# Editing a minibinder against Bacillota acylphosphatase

Target acylphosphatase: MKRYYILFEGRVQQVGFRSFVAMIAIRHQLTGTVQNLDNGMVACYLQGKQENINHTLDIILKGNQFIHVTNYRLKEVPFQKQEHKFVILY

Starting binder: DDSLFDKYTDLVYEAIYKYLTGKISADELDDIFEKLLDELDKKEDSKSPEVKAAKKFVKRNRKKMKKLVKNPDLTKEEMMDEYIDFMINYAQ

Backbone model:
């Protein structure tokens, strides 16, 4: 079980990206959050099995015709034992 | 020009997310689709390419969700898998 903090850049706000990320994360049994930042980036926590985190990121980075991640950074962070769901933060 | 279509993409994906995670009912989801289409029909330039594209996007998603909701063999989790595939492979 791992936890990552991820910053996404690109065409990622006002294109349904938070809902896109949330659905994919839930289906890969991940917990965490996704939130728009004032600077146009999207901040995301993904927590779960490393393989499921990797697969979720692969799908997010592929995007679709509306969602385009042009750059991202990730950092492993301490596991949150009490986190049991994925939540969109508004 | 792109901001109108982006708004409806954002609203549609969020409404479907809420349905698939149990926050709203299938009837509430379809009411949201109807509301979005009514709003697009009332725009001053409702015949513009951007408004037409937004309407097409909302209608295609409404049709997709009606098909998923009507299928008695699908769980909500299986519906989410089907919709994720639809989002990834969406082509204008």
């Amino acid at each position: 079980m791992k936890r990552y903090y991820i910053l996404f850049e690109g065409r990622v706000q006002q294109v349904g990206f938070r809902s896109f990320v949330a659905m994919i994360a839930i289906r890969h049994q991940l917990t965490g959050t996704v939130q728009n930042l004032d600077n146009g980036m999207v901040a995301c926590y993904l927590q779960g099995k490393q393989e499921n985190i990797n697969h979720t990121l692969d799908i997010i980075l592929k995007g679709n015709q509306f969602i385009h991640v042009t750059n991202y950074r990730l950092k492993e962070v301490p596991f949150q034992k009490q986190e049991h769901k994925f939540v969109i933060l508004y | 020009d792109d901001s109108l279509f982006d708004k409806y993409t954002d609203l549609v994906y969020e409404a479907i997310y809420k349905y698939l995670t149990g926050k709203i009912s299938a009837d509430e989801l379809d009411d949201i689709f109807e509301k979005l289409l009514d709003e697009l029909d009332k725009k001053e330039d409702s015949k513009s390419p951007e408004v037409k594209a937004a309407k097409k996007f909302v209608k295609r998603n409404r049709k997709k969700m009606k098909k998923l909701v009507k299928n008695p063999d699908l769980t909500k989790e299986e519906m989410m898998d089907e919709y994720i595939d639809f989002m990834i492979n969406y082509a204008q």

Every structure and binding outcome here is a computed prediction, not a measurement.

## Q92N

Does the Q92N variant gain or lose affinity? Neither, by prediction. Binder residue 92 ends the chain and hydrogen-bonds to target Q65 through its backbone, which may explain why a shorter side chain serves equally. Added packing against Q65 brings no clear benefit, so the starting binder remains the working design.

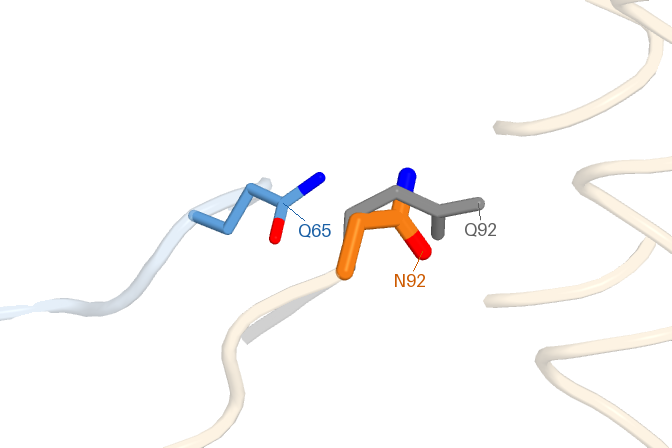
Q92N beside target Q65, with the old side chain gray, the new one orange and the target blue. Here and below, any dashes link polar atoms that lie close in one sampled model; the description keeps to bonds found in a majority of the models.

## Y17L

Where does Y17L stand against the working design? Behind it in predicted binding. On binder helix 1, tyrosine spans target S19, A22, M23 and I88. Leucine keeps M23 and reaches I26 but loses the rest, suggesting that this patch suits a broad ring.

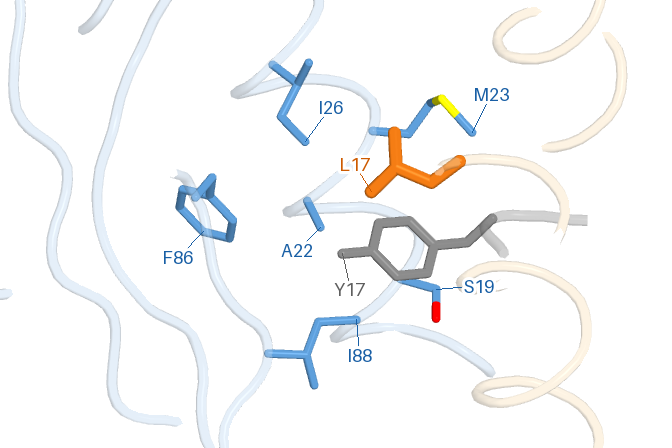
Y17L with target S19, A22, M23, I26 and I88.

## M87E

Does M87E leave affinity intact? No, predicted affinity drops sharply. The methionine on binder helix 4 rests against target F20 and M23. Glutamate yields no reliable model of the complex, so the cost of burying a charge there is only a likely explanation.

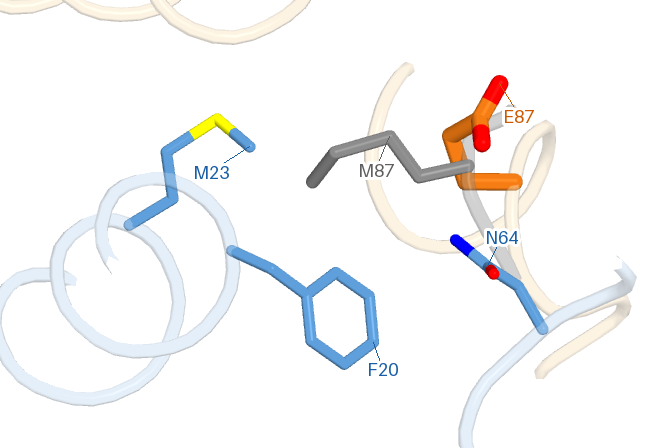
M87E with target F20, M23 and N64.

## Y90F

How does binding shift, if at all, with Y90F? It hardly shifts in the model. This binder loop residue loses contact with target Q65 but stays against F66, so its hydroxyl appears dispensable.

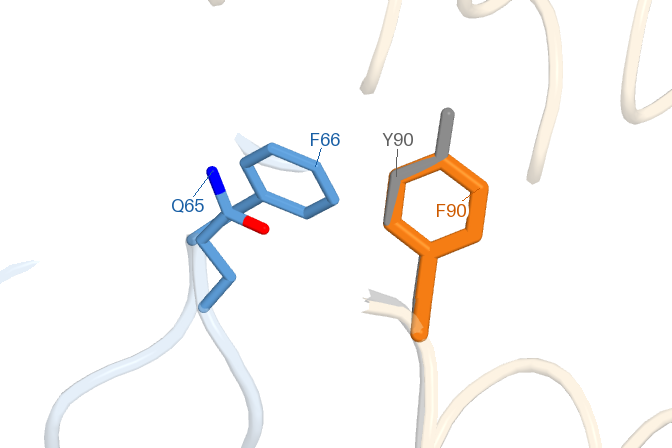
Binder edit Y90F with target Q65 and F66.

## M87S

What is M87S likely to do to binding? It is predicted to diminish it greatly. Serine only grazes target F20 and N64 and loses M23, while neighboring binder I88 parts from target I59. A small polar group probably cannot fill the space methionine occupies.

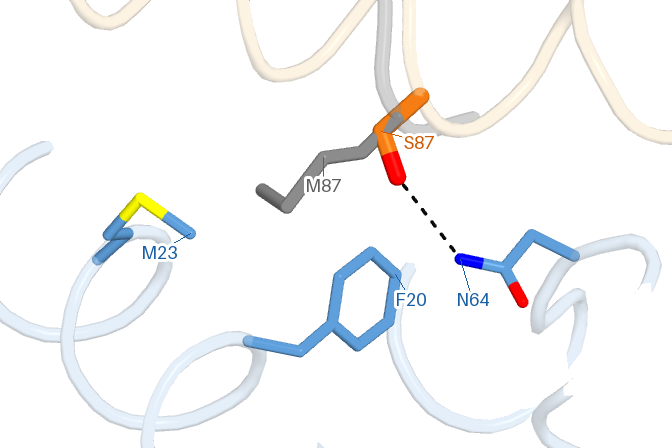
M87S with target F20, M23 and N64.

## I84E

Does I84E gain or lose affinity? It loses a great deal of predicted affinity. On binder helix 4, isoleucine lies against target M23, I24 and R27. Glutamate exchanges that packing for a hydrogen bond to target H28, apparently a poor trade. The salt bridge from binder D6 to target R11 also disappears.

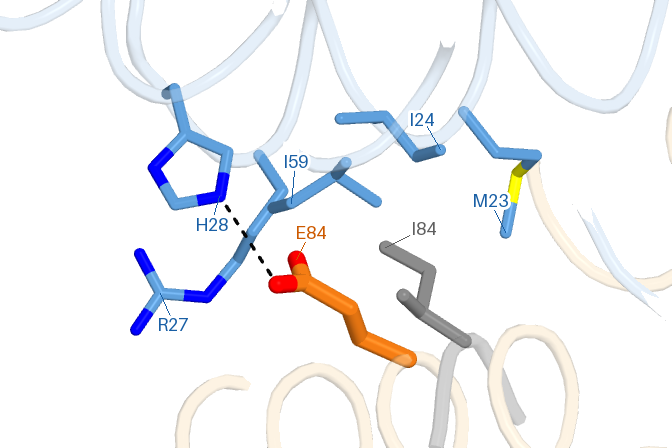
I84E with target M23, I24, R27 and H28.

## I16V

Where does I16V stand relative to the working design? Ahead in predicted binding, so the edit is carried forward. Neither side chain at this helix 1 position makes a lasting contact with the target, and the contacts do not explain the gain.

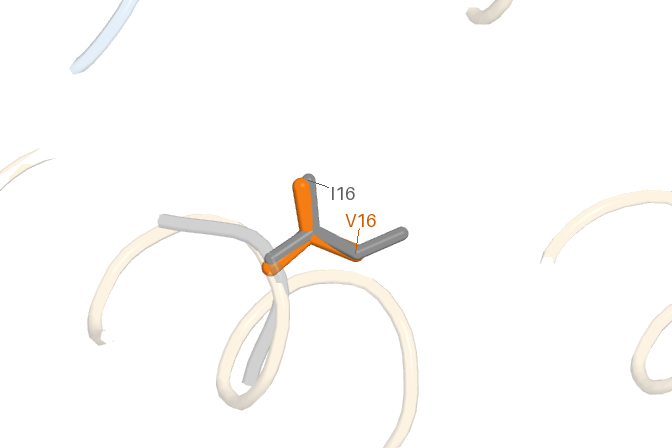
I16V, with no target residue near enough to draw.

## I88V

Is affinity intact after I88V? Yes, predicted affinity is about the same. On binder helix 4, valine still meets target F20 and touches K62 in place of I59. The smaller hydrophobic group seems sufficient, but the working design keeps isoleucine.

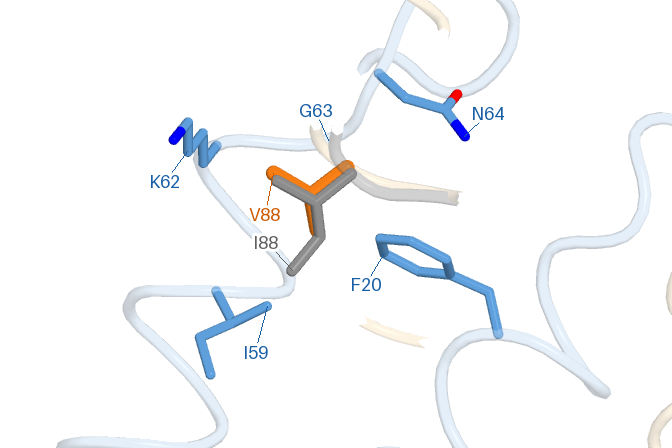
Binder edit I88V with target F20, I59 and K62.

## M87S alongside V16

How does binding shift with M87S now that V16 is present? Steeply downward, by prediction. Binder S87 retains the backbone hydrogen bond to target N64 but loses F20 and M23, which points to hydrophobic packing as this position's main contribution.

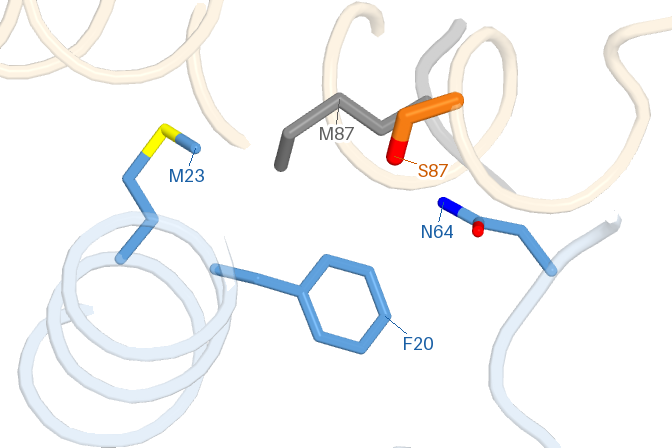
M87S with target F20, M23 and N64.

## I84D

What is I84D likely to do? Modeled binding falls severely. No dependable bound arrangement emerges, but aspartate, like glutamate, presumably cannot replace isoleucine's nonpolar contact with target M23, I24 and R27.

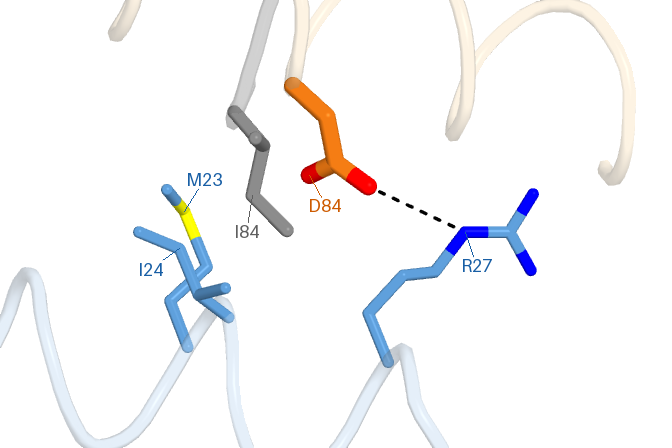
I84D with target M23, I24 and R27.

## Y17F

Does Y17F gain or lose affinity? Neither; computed affinity is essentially unchanged. Phenylalanine keeps target A22, M23 and I88 and trades S19 for I26. The ring seems to matter more than the hydroxyl.

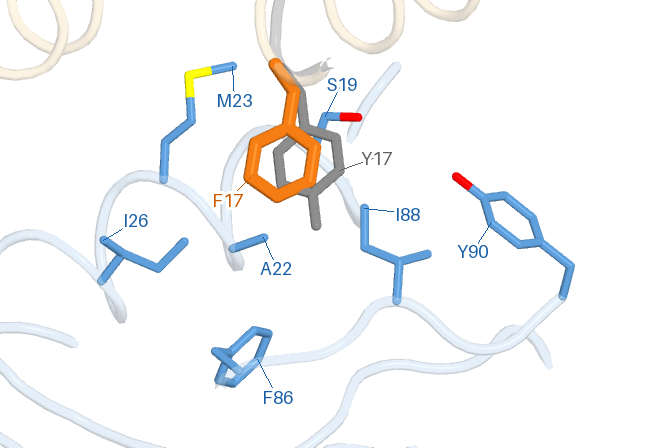
Y17F with target S19, A22, M23, I26 and I88.

## Y17H

Where does Y17H stand against the working design? Far behind in predicted binding. Histidine still meets target A22, M23 and I88 but loses S19, and binder E14 stops packing against target Y90. Since phenylalanine loses S19 harmlessly, histidine's smaller, more polar ring is the likelier cause.

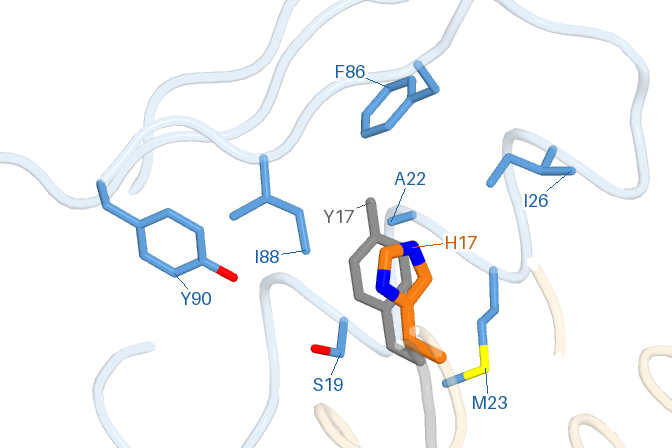
Y17H with target S19, A22, M23, I88 and Y90.

## T9V

Does T9V leave affinity as it is? No, predicted affinity increases, and V9 joins V16 in the working design. Both threonine and valine touch target F66 from binder helix 1. Replacing a hydroxyl with a methyl preserves the shape and plausibly suits that aromatic neighbor better.

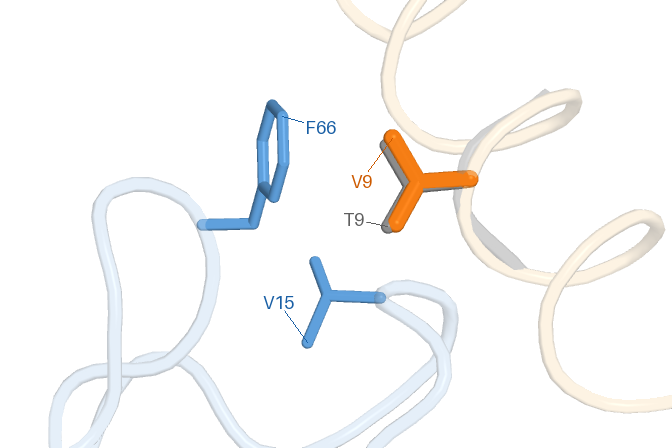
T9V with target V15 and F66.

## L20F

How does binding shift with L20F? No real shift is predicted. Leucine and phenylalanine alike only brush target M23 from binder helix 1, so the extra bulk appears to go unused.

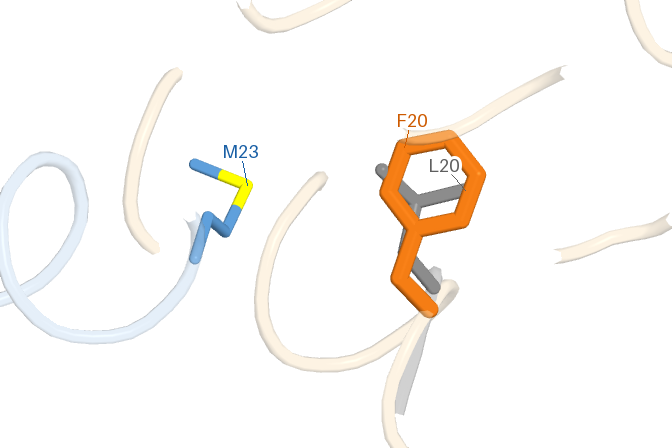
L20F with target M23.

## Q92T

What is Q92T likely to do to binding? Next to nothing, by prediction. The binder's terminal glutamine now only skims target Q65, and threonine has no consistent contact, so there is probably little to lose.

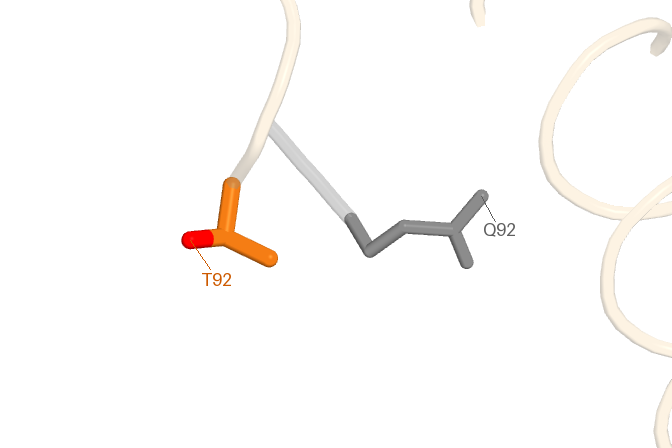
Q92T, with the old binder overlaid on the new pose and no target residue near enough to draw.

## Y17F alongside V9

Does Y17F gain or lose affinity with V9 in place? Again neither, in the model. The ring still covers target A22, M23 and I88 and swaps S19 for I26. The working design keeps tyrosine.

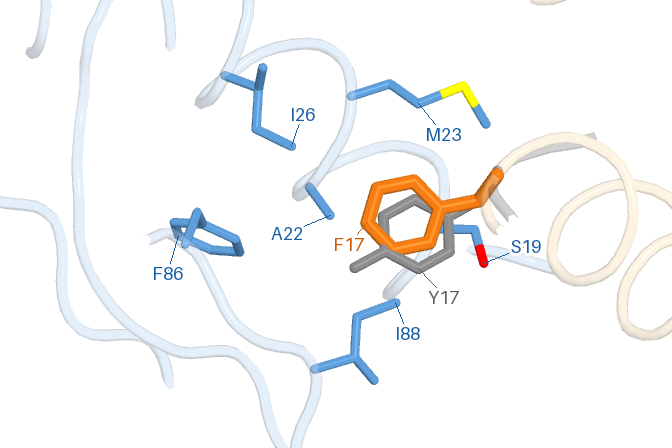
Y17F with target S19, A22, M23, I26 and I88.

## D6Y

Where does D6Y stand relative to the working design? Ahead in predicted binding, and the edit is kept. On binder helix 1, aspartate forms a salt bridge with target R11 and touches V15. Tyrosine hydrogen-bonds to R11 instead and lies against R11, V15 and F66. The broader packing seems to outweigh the lost charge pair.

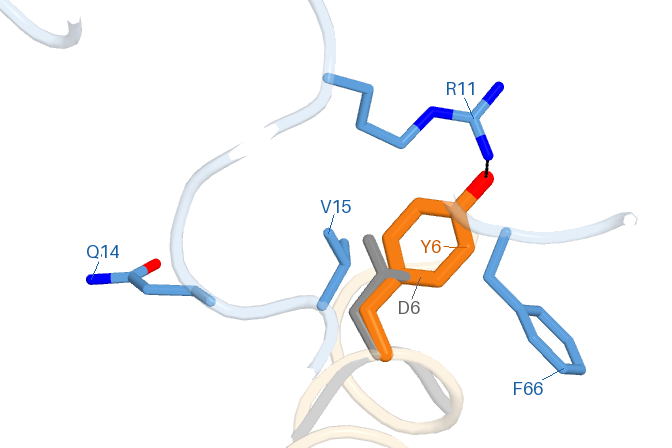
D6Y with target R11, Q14, V15 and F66.

## K7L

Does K7L leave affinity intact? Yes, predicted affinity holds steady, and lysine stays. Either side chain on binder helix 1 scarcely reaches target Q14, probably too little for its chemistry to matter.

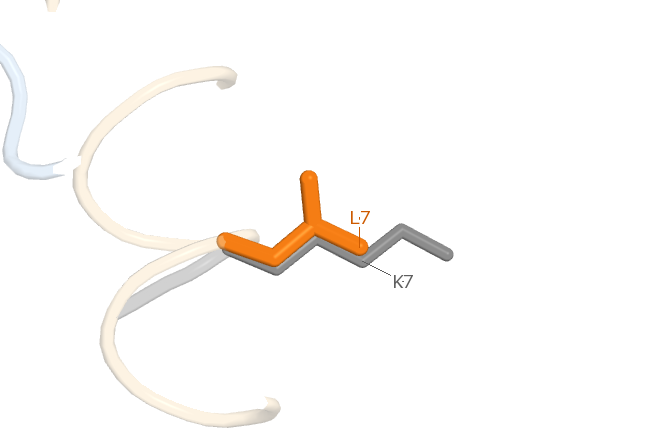
K7L, with no target residue near enough to draw.

## What this target wants from a binder

The best design combines D6Y, T9V and I16V, and its predicted binding is far better than that of the starting binder.

Final binder: DDSLFYKYVDLVYEAVYKYLTGKISADELDDIFEKLLDELDKKEDSKSPEVKAAKKFVKRNRKKMKKLVKNPDLTKEEMMDEYIDFMINYAQ

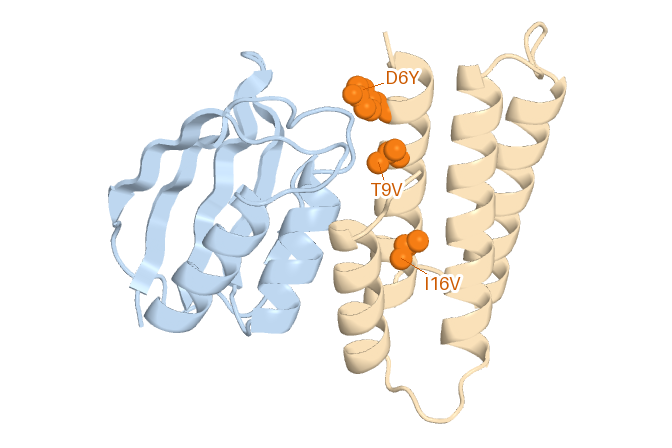
The final complex, with the target pale blue, the binder pale orange and the side chains changed by D6Y, T9V and I16V as orange spheres.

On binder helix 4, the predictions favor hydrophobic side chains: methionine at 87 against target F20 and M23, isoleucine at 84 against target M23, I24 and R27, and isoleucine or valine at 88.

On helix 1, they favor tyrosine or phenylalanine at 17 over target A22, M23 and I88. Near target F66, they prefer valine at 9 and tyrosine at 6, which also hydrogen-bonds to target R11. Valine at 16 is favored for no evident interface reason.

Polar contacts accompany this packing: binder D10, Y13 and E14 hydrogen-bond to target G16, N64 and Y90, respectively, and binder D81 forms a salt bridge with target R27. No variant edits these residues, so their importance is untested.

The predictions argue against acidic residues at binder position 84, glutamate or serine at 87, and leucine or histidine at 17. The edits tried at binder positions 7, 20, 90 and 92 make little difference.